# Replacements in a minibinder against a LexA repressor DNA-binding domain

Our target was the LexA repressor DNA-binding domain-containing protein from a Chloroflexota bacterium.

Target sequence: MPAESKHSDSRQRRYDRLAVLDYIDTYIQTHQYSPSQRIIYRALKMSAPSVAHNALHALERQGLLTIKPMPRGWPTVLEITPLGVERLRQWRAEQEATSDEATQ

Starting minibinder, 88 residues: MSRRTRRRARRLIRREARRIARRLRRENEEDYRIFREFEEDREARRQVLRLFERVVEEDPNASEEDLLESLLNIIHTVFERFKERLAQ

Every structure and outcome here was a computer's prediction, and none was measured in a laboratory.

## Trial 1: S70Q

We first examined S70Q, in the binder's fourth helix, and predicted binding was diminished by it. The serine had only grazed the target's Y33. With glutamine there was no reliable binding pose, so we could only suspect that the longer side chain lacked room. The starting design stayed.

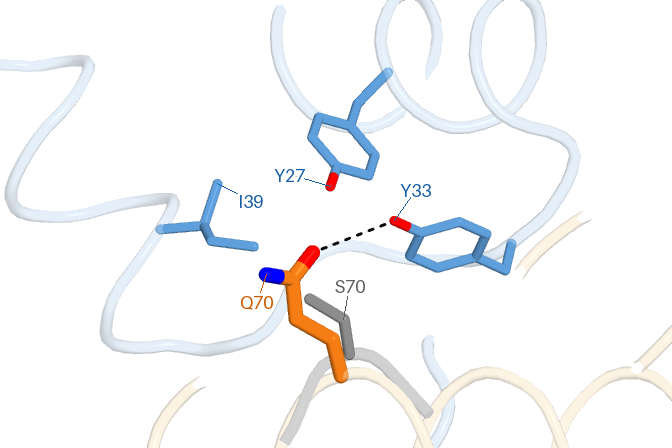
S70Q beside the target's Y27, Y33 and I39, with the old side chain gray, the new one orange and target residues blue. Here and below, any dashes link polar atoms that lie close in one sampled model; only those that persist from model to model count as bonds in the text.

## Trial 2: E80V

E80V, farther along that helix, was likely an improvement. The glutamate had packed against the target's K68 and formed a salt bridge with it. Valine gave up the charge pair but lay against both K68 and the target's V77. These strand residues apparently offered a surface where nonpolar packing was worth more than the salt bridge. Elsewhere, binder R23 gained contact with target W74, while binder E69 stopped packing against target R38. V80 was carried forward.

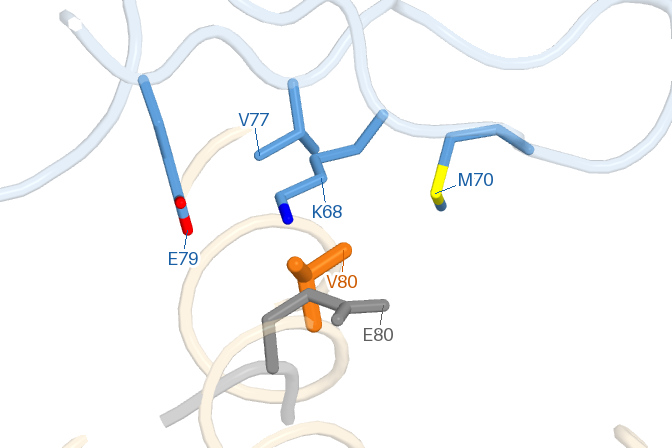
E80V with the target's K68, M70, V77 and E79.

## Trial 3: S70A

Upon S70A, the complex was predicted to form about as readily as with the best design so far. Alanine brushed the target's Y33 just as serine had, so the hydroxyl seemed dispensable. Taken with the glutamine result, this suggested that small size mattered more here than polarity. Serine stayed.

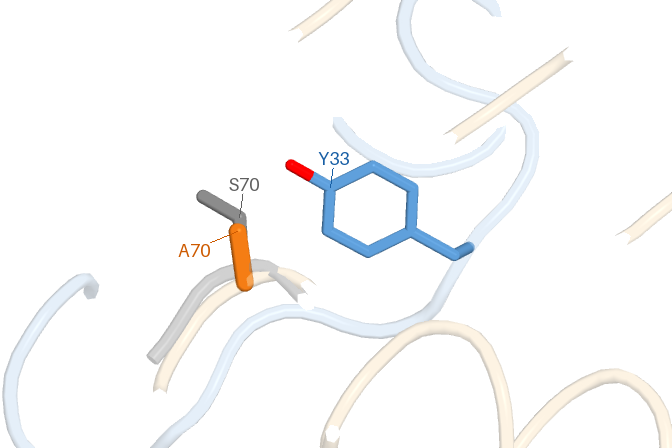
S70A next to the target's Y33.

## Trial 4: N73S

Against the best design so far, N73S gave stronger predicted binding. In the middle of the fourth helix, asparagine had rested on the target's Y33 and S36, whereas serine touched only Y33. Binder R23 also lost its contact with target W74. So why would less contact help? Perhaps a smaller side chain let the helix settle more comfortably against this target loop. S73 was kept.

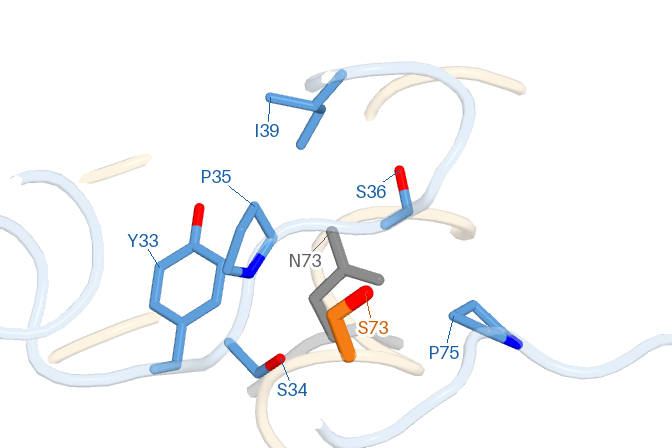
N73S among the target's Y33, S34, P35, S36, I39 and P75.

## Trial 5: I20V and E69D

Next we examined I20V together with E69D, and predicted binding was greatly enhanced. In the first helix, valine packed against the target's W74, as isoleucine had. In the fourth, aspartate kept glutamate's hydrogen bond to target S36, but packed against target R38 in place of forming a salt bridge.

The neighbors changed too. Binder E65 now lay against R38 and paired with its charge, and binder D66 gained a salt bridge to target R42, although binder R54 lost a hydrogen bond to the backbone of target T30. The shorter acid may have let this acidic stretch meet the arginines better, but neither replacement was tried alone, so neither could take the credit. Both were carried forward.

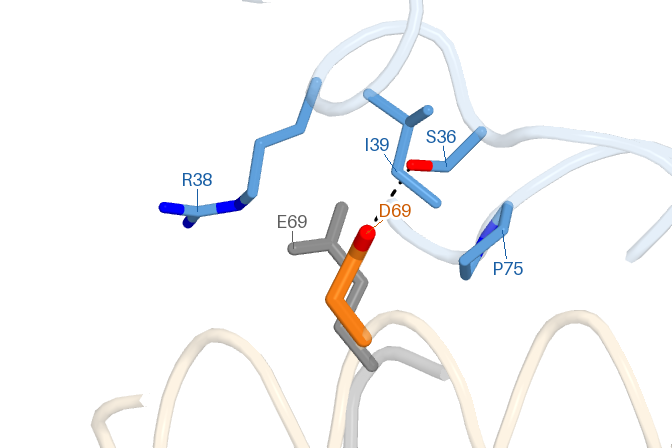
E69D with the target's S36, R38, I39 and P75.

## Trial 6: S73I

S73I was likely a major setback. Where serine had touched only the target's Y33, isoleucine also reached its S36, P75 and V77, and binder R54 regained its bond to target T30. But notice the price: binder D69 lost its hold on S36 and R38, and binder H76 lost its hydrogen bond to the P75 backbone. The bulky, branched side chain probably wedged these partners apart, which fitted the earlier preference for serine over asparagine. S73 stayed.

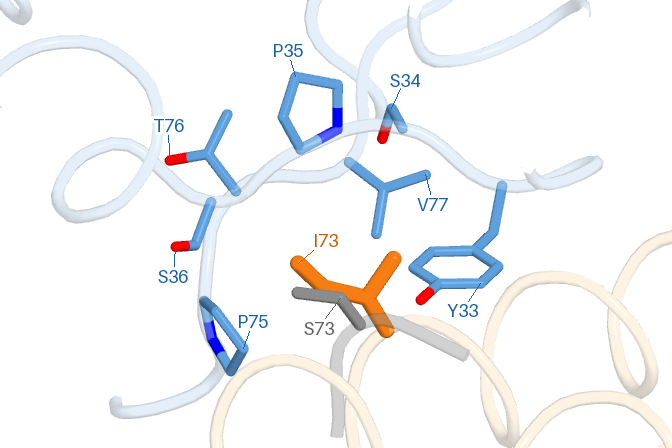
S73I amid the target's Y33, S34, P35, S36, P75, T76 and V77.

## Trial 7: L51A and L72F

Upon L51A and L72F together, the complex was predicted to form far less readily. L51, in the third helix, had lain against the target's Q32, and L72, in the fourth, against its P75. The variant had no dependable pose from which to read new contacts. Removing bulk at one site or adding it at the other could each have spoiled the fit. Both leucines were retained.

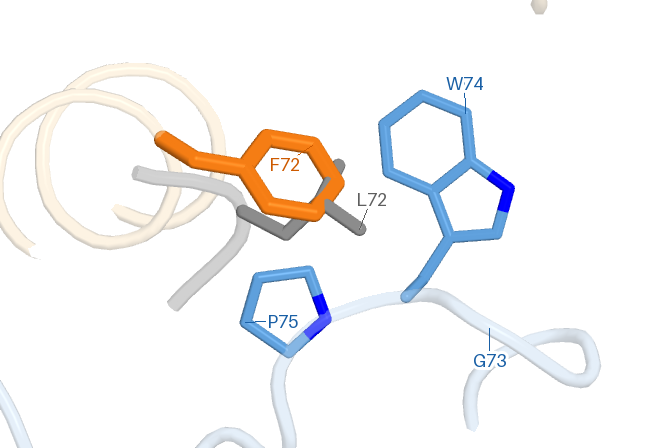
L72F near the target's G73, W74 and P75.

## Trial 8: D69Q

Compared with the best design so far, D69Q was much weaker in predicted binding. Glutamine still lay against the target's R38, but aspartate's hydrogen bond to target S36 was gone, and binder E65 no longer packed against R38. Both acids tried here had made that hydrogen bond, so a carboxylate seemed better suited than a neutral amide to this spot beside a hydroxyl and an arginine. D69 stayed.

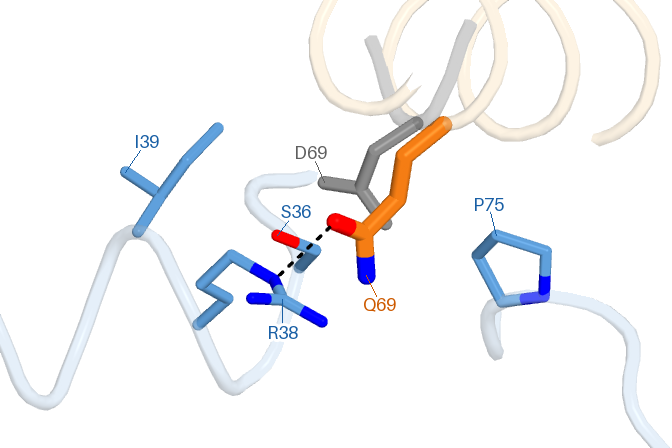
D69Q with the target's S36, R38, I39 and P75.

## Trial 9: L24V and R81T

We then examined L24V with R81T, and predicted binding was sharply diminished. Valine, in the first helix, skimmed the target's P71 much as leucine had. Arginine, in the fourth, had hydrogen-bonded to the backbone of target Q32, while the shorter threonine made no lasting contact. Binder L51 also came off Q32, and new contacts from binder E27 to target P71 and R72 did not compensate. Losing the grip on Q32 was a plausible cause, though the paired replacements left that unproven. Neither was kept.

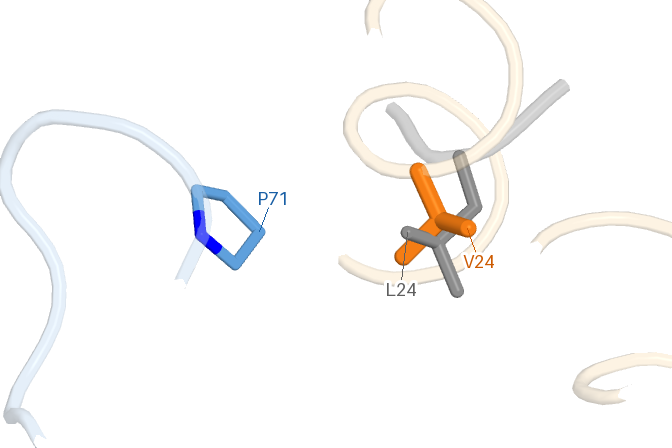
L24V beside the target's P71.

## Trial 10: L72F

L72F on its own was likely a large step backward. Phenylalanine kept leucine's contact with the target's P75 and added its W74, while binder H76 picked up target V77. These gains did not explain the result, though the rigid ring may have fitted the loop poorly. This replacement alone could thus have accounted for the earlier decline with L51A, leaving the alanine's effect unknown. L72 stayed.

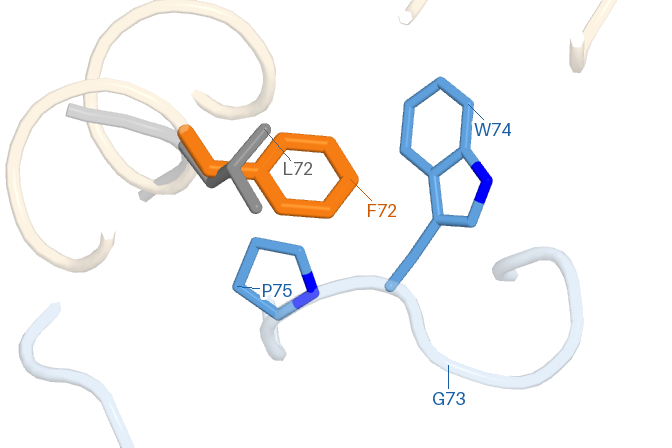
L72F against the target's G73, W74 and P75.

## Trial 11: L24F

Upon L24F, the complex was predicted to form more readily. Leucine had made only glancing contact with the target's P71, whereas phenylalanine packed against it. Aromatic faces often sit well on proline rings, and here the larger side chain seemed to close a gap that leucine and valine had both left open. F24 joined the best design so far.

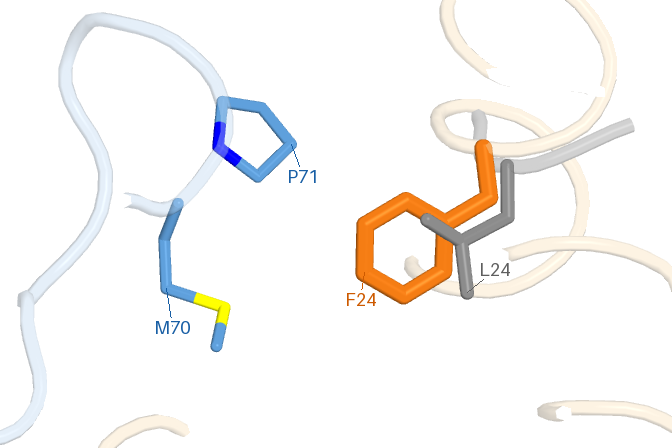
L24F with the target's M70 and P71.

## Trial 12: V20L

Set against the best design so far, V20L was predicted to bind more weakly. Both side chains packed against the target's W74, so the contacts offered no clear explanation. Valine's compact shape may simply have suited the space beside the tryptophan better. We kept V20.

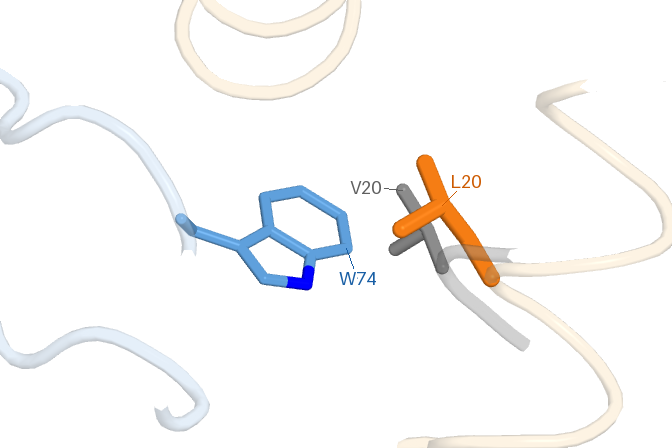
V20L next to the target's W74.

## Trial 13: E65I and E84A

Here we examined E65I and E84A, toward opposite ends of the fourth helix, and predicted binding was essentially unaffected. E65 had packed against the target's R38 and formed a salt bridge with it, whereas isoleucine hardly reached it. E84 had paired with target K68 while sitting near the like-charged target E79, and alanine made no persistent contact. Losing attraction and repulsion together may have balanced out, or these outlying charges may have counted for little. Both glutamates stayed.

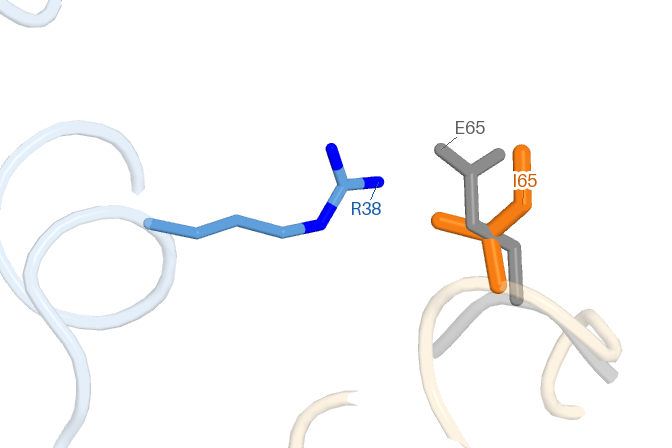
E65I beside the target's R38.

## Trial 14: E65P

E65P was likely a wash. Proline only brushed the target's R38, giving up the glutamate's packing and salt bridge. Proline often disrupts helices, but is easier to accommodate near their beginning, as here. Once again the charge at position 65 looked optional, perhaps because binder D66 and D69 already engaged that arginine. E65 was retained.

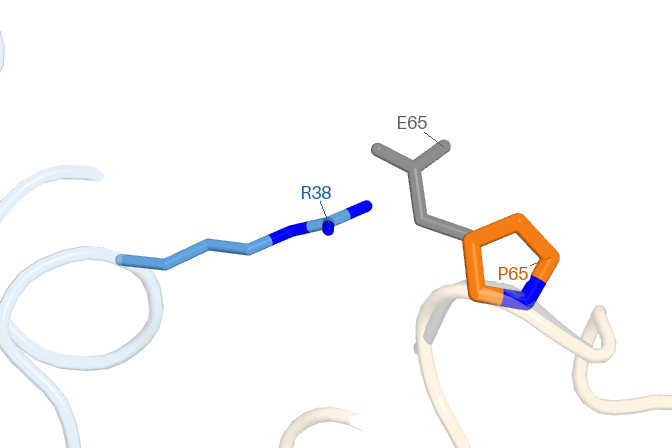
E65P beside the target's R38.

## Trial 15: E84D

Upon E84D, the complex was expected to form about as readily as before. The shorter acid kept both the salt bridge to the target's K68 and the unfavorable closeness to its E79. With that trade unchanged, side-chain length seemed to matter little. E84 stayed.

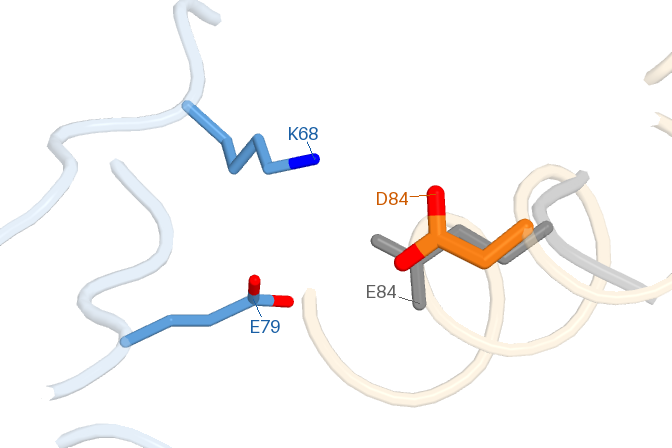
E84D with the target's K68 and E79.

## Trial 16: H76Y

Relative to the best design so far, H76Y gave weaker predicted binding. From the fourth helix, histidine had nestled against the target's M70, W74 and P75 and hydrogen-bonded to the P75 backbone. Tyrosine kept M70 and W74 and reached target V77, but lost both interactions with P75. Its larger ring presumably could not reproduce the bond that histidine's ring nitrogen allowed. H76 stayed.

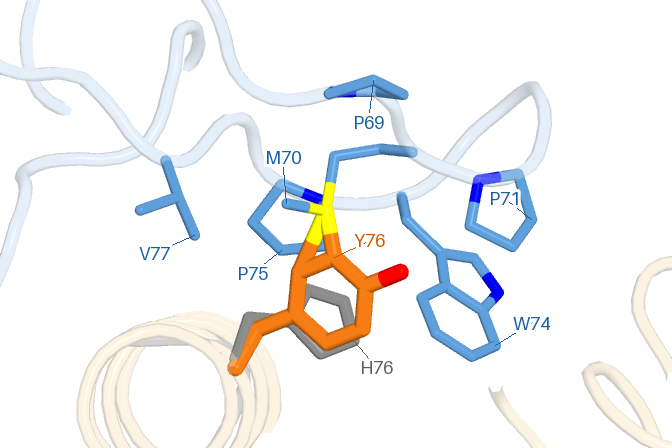
H76Y among the target's P69, M70, P71, W74, P75 and V77.

## Trial 17: R23L and V55A

We examined R23L together with V55A, and predicted binding was greatly diminished. In the first helix, arginine had stretched across the target's P71 and W74 and hydrogen-bonded to the backbone of its R72. Leucine kept only W74. In the third helix, alanine scarcely reached target Y33, on which valine had rested. New contacts from binder E27 to P71 and binder L72 to W74 did not make up the difference. Either loss could have mattered, and neither replacement was kept.

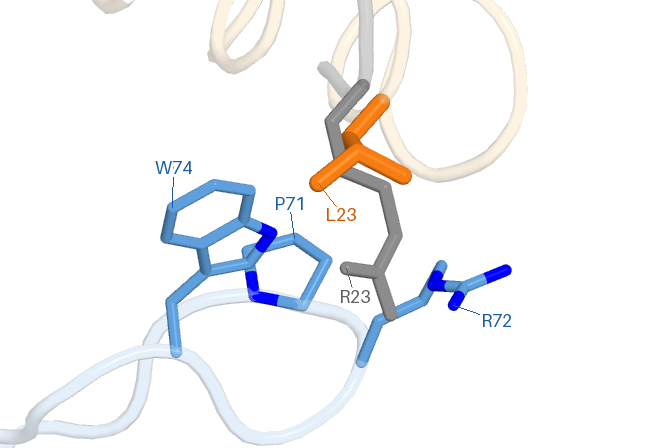
R23L with the target's P71, R72 and W74.

## What this target wanted from a binder

The overall best design came from trial 11 and carried I20V, L24F, E69D, N73S and E80V. Its modelled interface was confident, and it was predicted to bind far better than the starting design.

Final sequence: MSRRTRRRARRLIRREARRVARRFRRENEEDYRIFREFEEDREARRQVLRLFERVVEEDPNASEEDLLDSLLSIIHTVFVRFKERLAQ

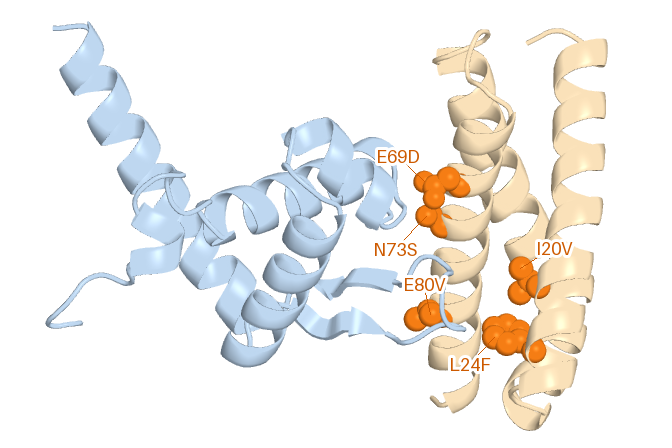
The whole final complex, with the target pale blue, the binder pale orange and the side chains that differ from the start as orange spheres.

So what did the predictions favor? Around the target's loop from M70 to P75, they favored closely fitted side chains on the binder: valine at 20, phenylalanine at 24, leucine at 72, and a histidine at 76 that could bond to the backbone. Nearby, valine at 80 suited the target's K68 and V77 better than glutamate did.

Against the target's Y33, they favored small residues at binder positions 70 and 73, with V55, I74 and T77 supplying the surrounding packing. Facing the target's S36, R38 and R42, they favored an acid at 69, supported by D66, while the charges at 65 and 84 appeared optional. Binder R23 and R81 bonded to the target's backbone and L51 rested on its Q32. These three and V55 looked worth preserving, although each had been replaced only as part of a pair.

The predictions argued against bulk at 70 and 73, phenylalanine at 72, tyrosine at 76, leucine at 20 and a neutral amide at 69. Extra size seemed to pay where it filled a gap, as at 24, and to cost where it displaced hydrogen bonds, as at 73 and 76.